# Designing a minibinder for a NUDIX hydrolase

The target is a NUDIX family hydrolase from Enterobacterales.

Target sequence: MIPRLGEKHFTASAIILDEDHRVLMHFHHKLQCWLYPGGHVEPNEEPQEALQREVKEEVGIETRIIDCARHSAIALVNDQQDVVELPSPLTILCERIGDKNGGYHWHIDLIYLCRSPAACVAAHSGFKWFTMAEVEKLACPRELPSLIGRAIDLCRHVTPR

Starting binder sequence: GKERREELEDELEAVFQDMKMNVRKNDEKQAELAAKGGGAAEEAKKEQKKYEKKMKKLVKQYEKVEAALIEEIAEEAQ

In silico complex, binder last:
């Protein structure tokens, strides 16, 4: 297996589902495709902090991050509060990003599962809610329908809302 | 043409980034004022109004550039 060489950037992105499991996306005019909100993790920023900042900046809301980690019979214990467990993303993707002039770099993209009521979304940046059936017909990244399918499946197997 | 489309795409991205920065600056200012506690409420209202005024201008600019870009893309398809 050939190593994935080149510069790597950490990013955090949000699959935000409403009460009917519709996903929040917007159209990126330069890339000519529909994308979920997200962006780079900045220096001194935790990934879930970057997620909240990007969602606030792009969508105008705060969202509820779902900790996707499976529970273990052995709990992490630290009563000194010098180690804190962060929410686990739904998944982590390594995405090849084309540069001008034919080069590449990579995003290590932490994909968080989030929930927000449909009524909370500001319209000013063009975000809209889509059903899974609608997403399958959109111009979007090829992995996105299966990724959203995982998000919905996890929500259905967690405690009923 | 292609050059004009790319210019509009860059402008639209720049306006979008300005809108994101406006949100960030207001959030930081409001958090700073909340940490001060009493006596900062009037200043927080003033900052919120400045934020809203600037955002309204940026949204109008975004809509204008987006409309121009949509027109340019449509012309290229002819």
């Amino acid at each position: 297996m050939i190593p994935r060489l080149g510069e790597k950037h950490f990013t955090a992105s949000a699959i935000i589902l409403d009460e009917d499991h519709r996903v929040l996306m917007h159209f990126h005019h330069k890339l000519q495709c529909w994308l979920y909100p997200g962006g780079h993790v900045e220096p001194n920023e935790e990934p879930q902090e970057a997620l909240q900042r990007e969602v606030k900046e792009e969508v105008g809301i705060e969202t509820r991050i779902i900790d996707c980690a499976r529970h273990s019979a052995i709990a992490l214990v630290n009563d000194q509060q010098d180690v804190v467990e962060l929410p686990s993303p739904l998944t982590i993707l390594c995405e090849r990003i084309g540069d001008k002039n034919g080069g590449y770099h990579w995003h290590i993209d932490l994909i968080y599962l989030c929930r927000s009521p449909a009524a909370c979304v500001a319209a000013h940046s063009g975000f809209k809610w889509f059903t899974m059936a609608e997403v399958e017909k959109l111009a979007c990244p090829r992995e996105l329908p299966s990724l959203i399918g995982r998000a919905i499946d996890l929500c259905r197997h967690v405690t009923p809302r | 043409g292609k050059e004009r489309r790319e210019e509009l795409e860059d402008e639209l991205e720049a306006v979008f980034q300005d809108m994101k920065m406006n949100v960030r600056k207001n959030d930081e200012k409001q958090a700073e004022l909340a940490a001060k506690g009493g006596g900062a409420a009037e200043e927080a209202k003033k900052e919120q109004k400045k934020y809203e005024k600037k955002m309204k201008k940026l949204v109008k600019q975004y809509e204008k550039v987006e409309a121009a870009l949509i027109e340019e893309i449509a012309e290229e398809a002819q």

Every structure and outcome here is a computational prediction, and none comes from a laboratory measurement.

## 1. Lysine 20

Problem: The binder's Lys20, on its first helix, forms salt bridges with target Glu54 and Glu58 and lies against Glu57. What happens on changing lysine 20 to serine?

Solution: The modelled interaction is about as strong as before, and the starting sequence remains the working design. The binder sits differently, however, with Ser20 against target Glu19 and Pro117. The tie therefore does not show that the original site can do without the lysine.

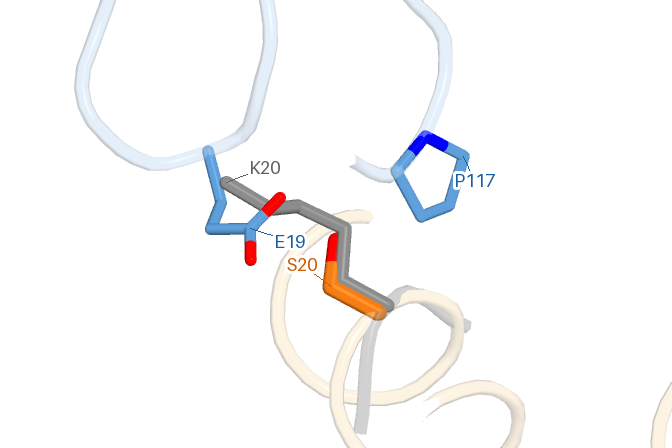
Lysine 20 (gray) to serine (orange) beside target Glu19 and Pro117 (blue), with the old binder laid onto the new pose. Dashes in these pictures mark polar contacts in a single prediction; a bond that most other predictions lack is treated as absent in the text.

## 2. Phenylalanine 16, valine 23 and aspartate 27

Problem: Binder Phe16 rests on target His26 and Glu58, binder Val23 on target Lys56 and Glu57, and binder Asp27 pairs with that same lysine. What if we change phenylalanine 16 to tyrosine, valine 23 to lysine and aspartate 27 to tryptophan?

Solution: The combination is computed to be unfavorable and is dropped. No reliable binding arrangement emerges. Removing a negative charge and adding a positive one beside target Lys56 may hurt, but the swaps cannot be judged separately.

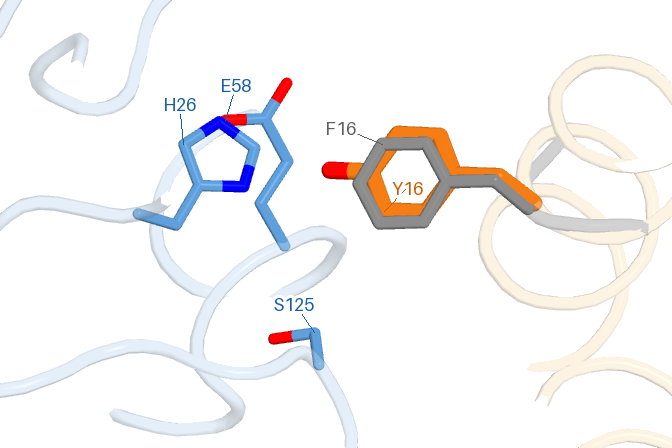
Phenylalanine 16 to tyrosine, overlaid on the earlier pose, with target His26, Glu58 and Ser125.

## 3. Glutamate 9, phenylalanine 16 and aspartate 27

Problem: Binder Glu9 leans on target Lys30. How does a design fare with glutamate 9 to leucine, phenylalanine 16 to asparagine and aspartate 27 to alanine?

Solution: The modelled interaction gets weaker, so the working design stays. The binder's placement is uncertain. Plausibly it misses the aromatic ring against target His26, the salt bridge to target Lys56, or both.

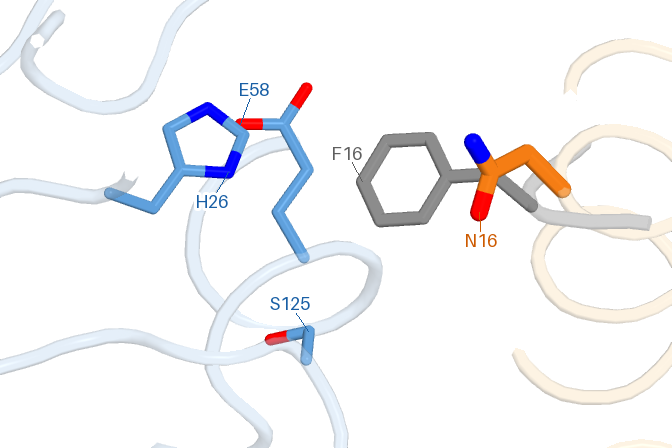
Phenylalanine 16 to asparagine, overlaid on the earlier pose, with target His26, Glu58 and Ser125.

## 4. Leucine 69

Problem: On the binder's second helix, Leu69 sits against His29 in a target loop. Does changing leucine 69 to isoleucine matter?

Solution: The swap is computed to be favorable and joins the working design. Ile69 only grazes target His29, so the contacts do not explain the gain. Isoleucine is similarly hydrophobic but branches nearer the backbone, a shape that may fit better here.

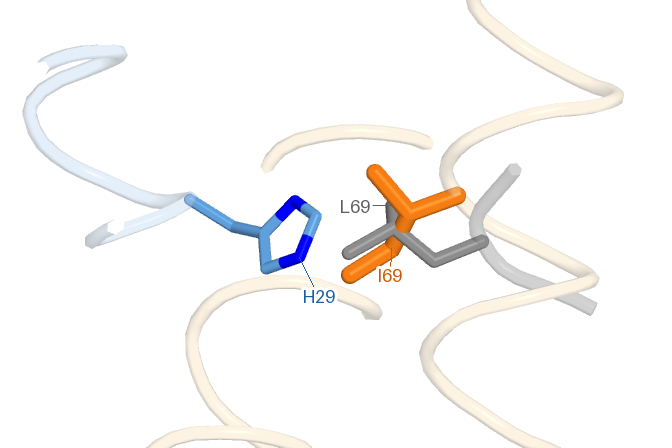
Leucine 69 to isoleucine beside target His29.

## 5. Valine 23, alanine 31 and isoleucine 70

Problem: Binder Val23 touches target Lys56 and Glu57, while binder Ala31 and Ile70 have no lasting target contact. What follows from valine 23 to alanine, alanine 31 to glutamate and isoleucine 70 to glutamate?

Solution: The modelled interaction gets much weaker, and the swaps are discarded. There is no dependable pose to inspect. Alanine offers less packing surface than valine, and extra negative charge may suit this glutamate-rich site poorly.

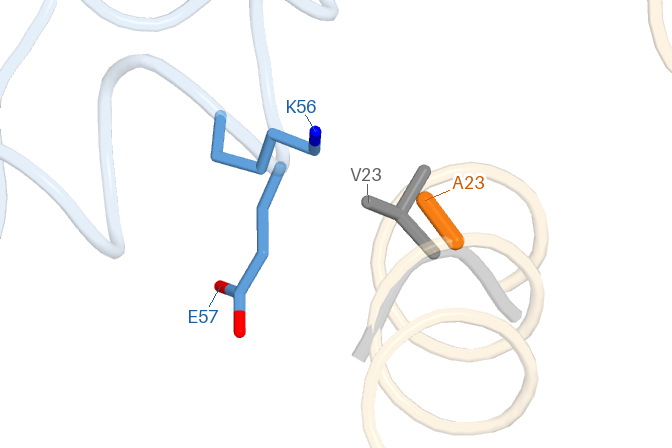
Valine 23 to alanine beside target Lys56 and Glu57.

## 6. Glutamate 9, phenylalanine 16 and isoleucine 69

Problem: The binder's Glu9 meets target Lys30, its Phe16 meets target His26 and Glu58, and its Ile69 brushes target His29. What about glutamate 9 to histidine, phenylalanine 16 to histidine and isoleucine 69 to histidine?

Solution: This design is computed to be strongly unfavorable and is set aside. It has no well-defined position on the target. Polar histidine may be a poor substitute at the two hydrophobic positions, though no swap is isolated.

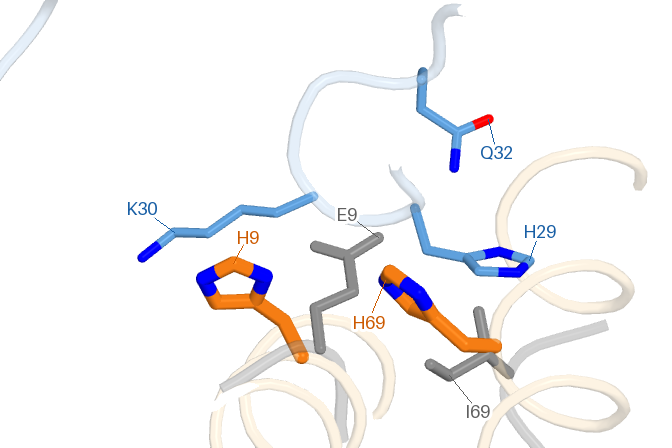
Glutamate 9 and isoleucine 69 to histidine, overlaid on the earlier pose, with target His29, Lys30 and Gln32.

## 7. Glutamate 66

Problem: Binder Glu66 lies against target His29 and hydrogen-bonds to it. What does glutamate 66 to tyrosine do?

Solution: The modelled interaction becomes far weaker, so Glu66 stays. The binder can no longer be placed reliably. A bulky phenol probably cannot reproduce the hydrogen bond that the carboxylate makes with the histidine.

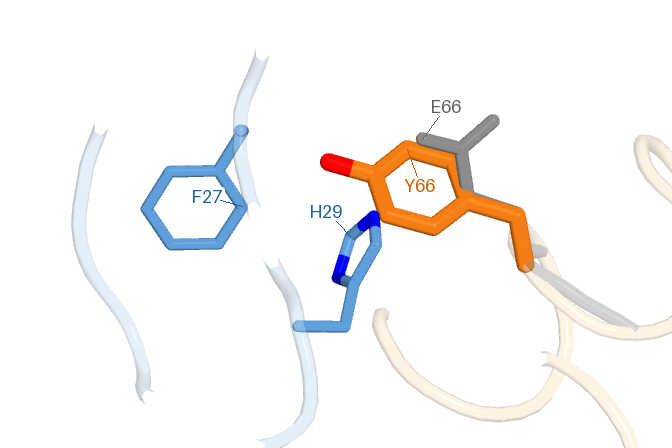
Glutamate 66 to tyrosine, overlaid on the earlier pose, with target Phe27 and His29.

## 8. Isoleucine 73

Problem: Near the end of the binder's second helix, Ile73 only just reaches target Gln32. What comes of changing isoleucine 73 to arginine?

Solution: The modelled interaction gets much stronger, and Arg73 joins Ile69 in the working design. The arginine now rests against target Gln32. Its longer, flexible side chain likely closes the gap, and its polar tip should suit a glutamine neighbor.

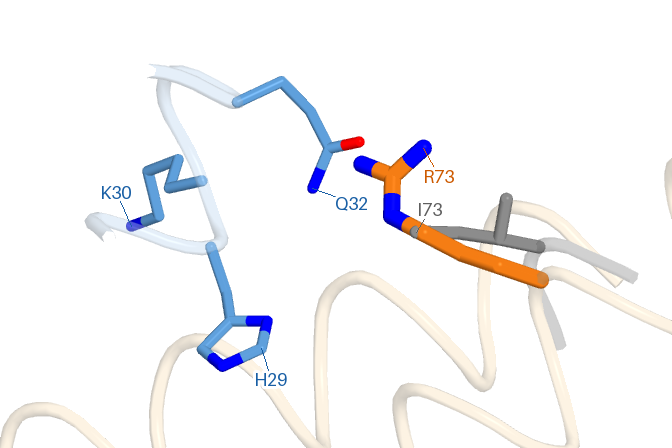
Isoleucine 73 to arginine with target His29, Lys30 and Gln32.

## 9. Arginine 24, glutamate 66 and arginine 73

Problem: Binder Arg24 forms salt bridges with target Glu42 and Glu57, while binder Glu66 and Arg73 meet target His29 and Gln32, respectively. What if we combine arginine 24 to tyrosine, glutamate 66 to glutamine and arginine 73 to glutamine?

Solution: The set is computed to be highly unfavorable and is not kept. No trustworthy pose appears. Three charged contact residues become neutral at once, and any of them could account for the loss.

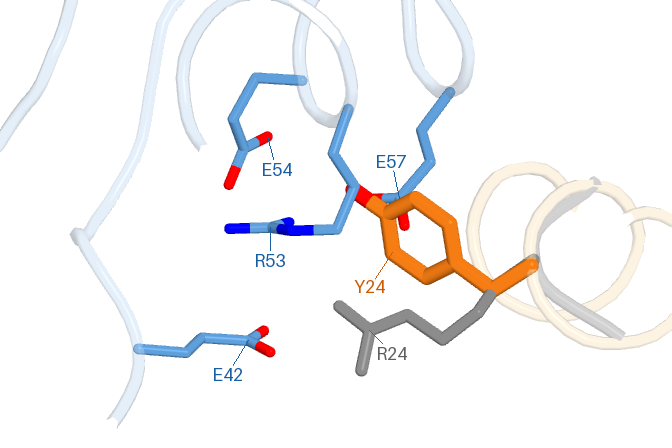
Arginine 24 to tyrosine, overlaid on the earlier pose, with target Glu42, Arg53, Glu54 and Glu57.

## 10. Glutamine 17, glutamate 32 and arginine 73

Problem: The binder's Gln17 and Glu32 make no consistent target contact, whereas its Arg73 touches target Gln32. How do glutamine 17 to arginine, glutamate 32 to lysine and arginine 73 to glutamate play out?

Solution: Together they leave the modelled interaction far weaker, and none is carried forward. The binding geometry is unresolved. Reversing the charge at binder position 73 is a natural suspect, but the other swaps may contribute.

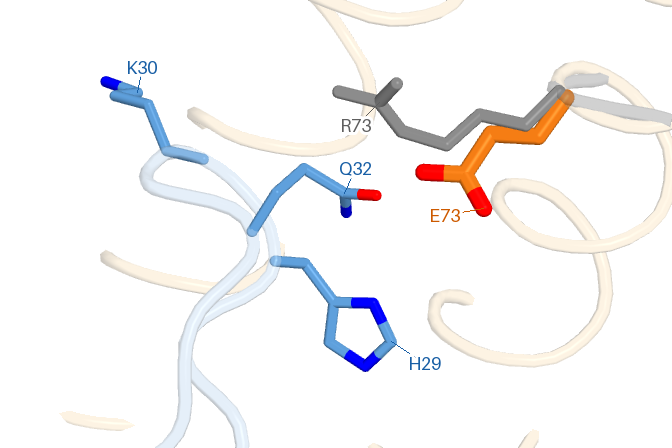
Arginine 73 to glutamate, overlaid on the earlier pose, with target His29, Lys30 and Gln32.

## 11. Aspartate 27

Problem: Binder Asp27 makes a salt bridge with target Lys56. What is the effect of aspartate 27 to threonine alone?

Solution: It is computed to be very unfavorable, so Asp27 remains. The variant finds no convincing placement. Neutral threonine cannot form the salt bridge, which this version of the binder may depend on.

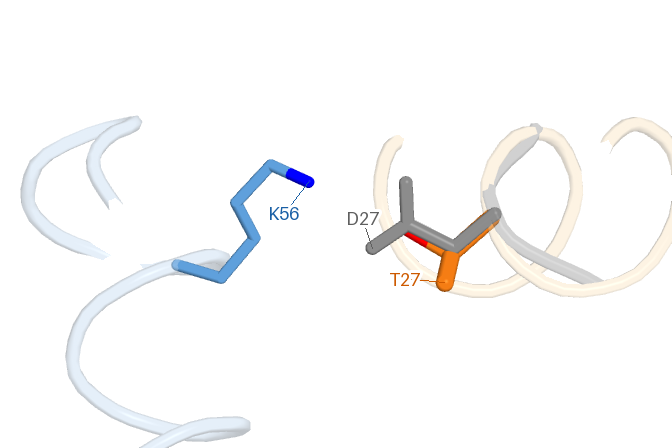
Aspartate 27 to threonine, overlaid on the earlier pose, with target Lys56.

## 12. Glutamate 75

Problem: Glu75, on the binder's second helix, has no regular partner on the target. Does glutamate 75 to lysine make a difference?

Solution: The modelled interaction is essentially unchanged, and the working design keeps Glu75. Lys75 finds no steady partner either, which suggests that added positive charge is not enough by itself.

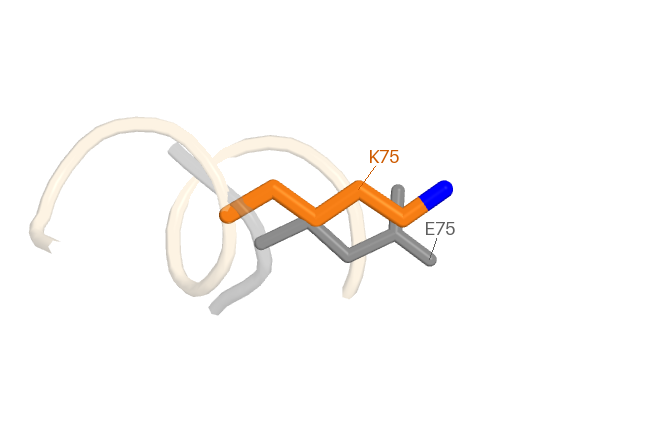
Glutamate 75 to lysine, with no target residue near enough to draw.

## 13. Lysine 20

Problem: Binder Lys20 still bridges target Glu54 and Glu58 and lies along Glu57. What happens with lysine 20 to arginine?

Solution: The modelled interaction gets much weaker, and lysine is retained. The pose shifts: Arg20 pairs with target Glu54 and Glu57, touches Glu58 without a salt bridge, and comes close to target Arg53. Repulsion from that arginine, along with the altered pairing, may explain why keeping the charge is not sufficient.

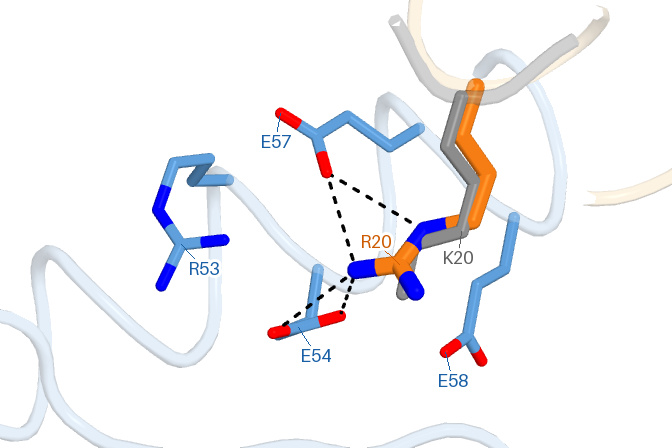
Lysine 20 to arginine among target Arg53, Glu54, Glu57 and Glu58.

## 14. Arginine 24

Problem: Binder Arg24 pairs with target Glu42 and Glu57, but also sits near the positive target Arg53. How does the site respond to arginine 24 to glutamate?

Solution: The reversal is computed to be strongly unfavorable and is dropped. With no reliable pose, the new contacts are unknown. Facing two target glutamates probably costs more than any attraction to target Arg53 returns.

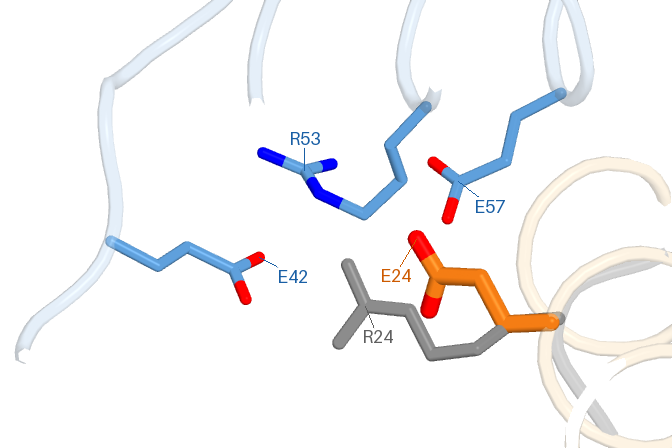
Arginine 24 to glutamate, overlaid on the earlier pose, with target Glu42, Arg53 and Glu57.

## 15. Arginine 73

Problem: Binder Arg73 lies against target Gln32. What does arginine 73 to alanine reveal?

Solution: The modelled interaction gets weaker, so arginine stays. Ala73 has no steady target contact. Elsewhere, binder Glu9 picks up target His29, while binder Val59 loses its contact with target His124. As with isoleucine, a shorter side chain seems to lack the reach for target Gln32.

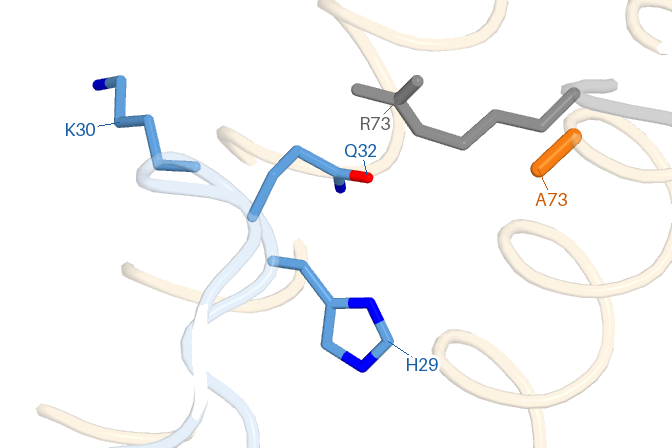
Arginine 73 to alanine with target His29, Lys30 and Gln32.

## 16. Arginine 24

Problem: Binder Arg24 offers a positive charge to target Glu42 and Glu57. What if we change arginine 24 to lysine?

Solution: The swap is computed to be very unfavorable and is not adopted. The binder's position becomes uncertain even though the charge is preserved. Arginine's broad guanidinium group can donate hydrogen bonds in several directions, so it may span both glutamates in a way that lysine's single amine cannot.

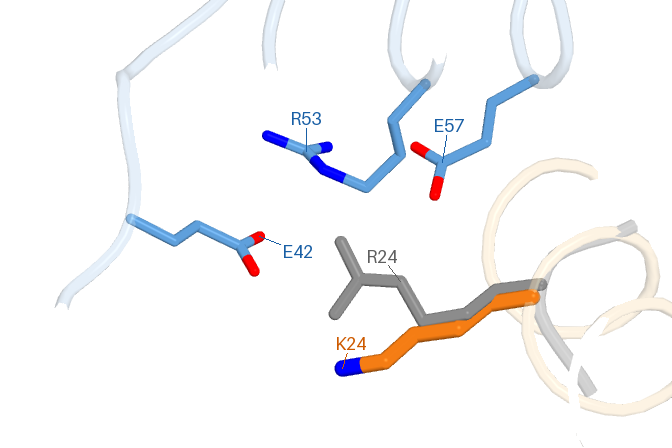
Arginine 24 to lysine, overlaid on the earlier pose, with target Glu42, Arg53 and Glu57.

## 17. Arginine 24

Problem: Besides forming its salt bridges, binder Arg24 lies along target Glu57. How does arginine 24 to tyrosine fare on its own?

Solution: The modelled interaction is far weaker, and Arg24 is kept. No clear pose emerges. Glutamate, lysine and tyrosine all fall short here, which suggests that arginine's charge and shape both matter.

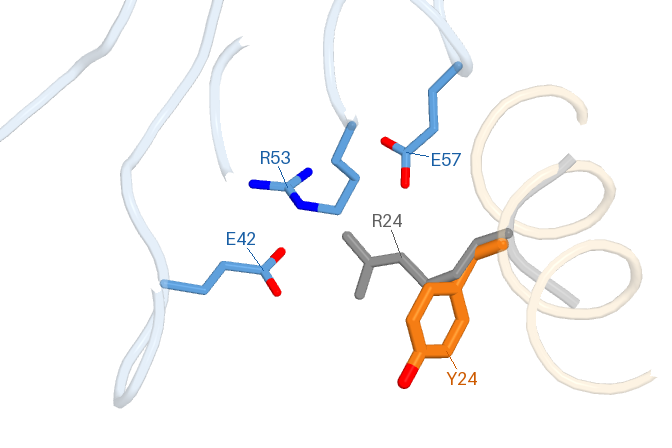
Arginine 24 to tyrosine, overlaid on the earlier pose, with target Glu42, Arg53 and Glu57.

## 18. Methionine 19, methionine 21 and glutamate 71

Problem: Binder Met19 touched target His124 at the start but now has no steady target contact, and neither do binder Met21 and Glu71. What results from methionine 19 to lysine, methionine 21 to glutamine and glutamate 71 to alanine?

Solution: The combination is computed to be favorable, and all three swaps enter the working design. Lys19 lightly brushes target His124 and Ser125, while the other two still lack stable partners. Such faint contacts explain little. A less negative binder might suit the acidic site, but no single swap can take the credit.

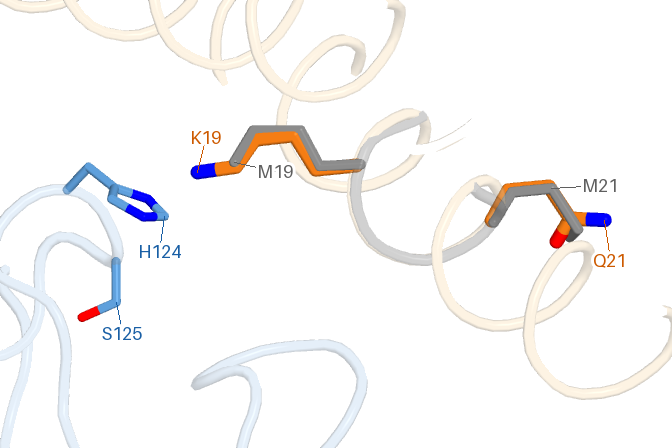
Methionine 19 to lysine and methionine 21 to glutamine, with target His124 and Ser125.

## 19. Aspartate 27

Problem: In the updated working design, binder Asp27 rests against target Lys56 and forms a salt bridge with it. What does aspartate 27 to threonine do in this setting?

Solution: The modelled interaction holds about level, and the working design keeps Asp27. Thr27 only skims target Lys56. The same swap was very costly in design 11, so the three swaps adopted since may have made the binder less dependent on this bridge, though the contacts do not show how.

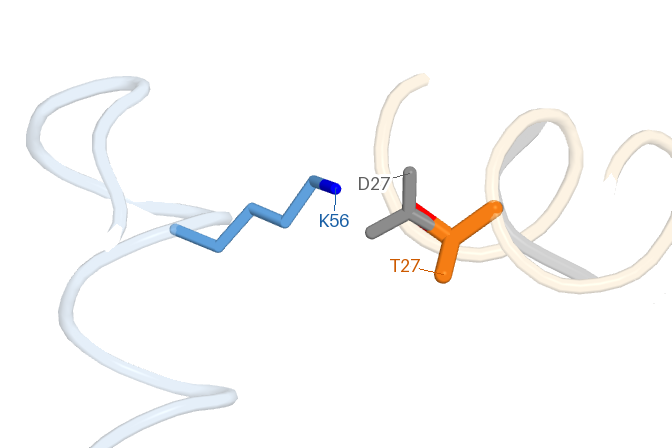
Aspartate 27 to threonine beside target Lys56.

## The final design

The best overall is design 18, whose modelled interaction is much stronger than the starting binder's and whose interface is predicted with confidence. It carries leucine 69 to isoleucine, isoleucine 73 to arginine, methionine 19 to lysine, methionine 21 to glutamine and glutamate 71 to alanine.

Final binder sequence: GKERREELEDELEAVFQDKKQNVRKNDEKQAELAAKGGGAAEEAKKEQKKYEKKMKKLVKQYEKVEAAIIAERAEEAQ

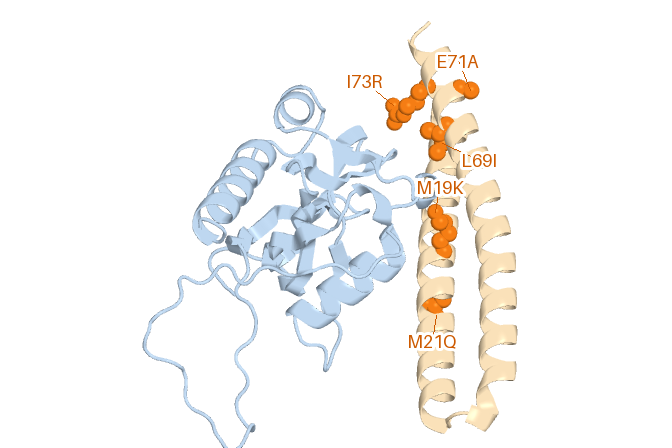
The whole final complex, with the target in pale blue, the binder in pale orange and side chains that differ from the start as orange spheres.

## What this target wants from a binder

On the binder's first helix, the predictions favor particular positive side chains facing the target's glutamates: Lys20 for target Glu54 and Glu58, and Arg24 for target Glu42 and Glu57. Binder Phe16 and Val23 supply packing nearby, although both were only changed alongside other residues. Binder Asp10 and Asp27 flank this stretch, pairing with target Lys30 and Lys56, respectively. How much Asp27 matters appears to depend on the rest of the sequence.

On the second helix, the predictions favor surrounding target His29 with a hydrogen-bonding glutamate at binder position 66 and hydrophobic side chains. In the final complex, binder Ile69 and Ile70 both rest on that histidine. A long arginine at binder position 73 extends the interface to target Gln32 and gives the largest predicted gain.

The predictions argue against exchanging lysine and arginine at binder positions 20 and 24, placing an acidic or aromatic residue at 24, putting tyrosine at 66, or shortening the side chain at 73. At this site, a side chain's shape and reach appear to matter along with its charge.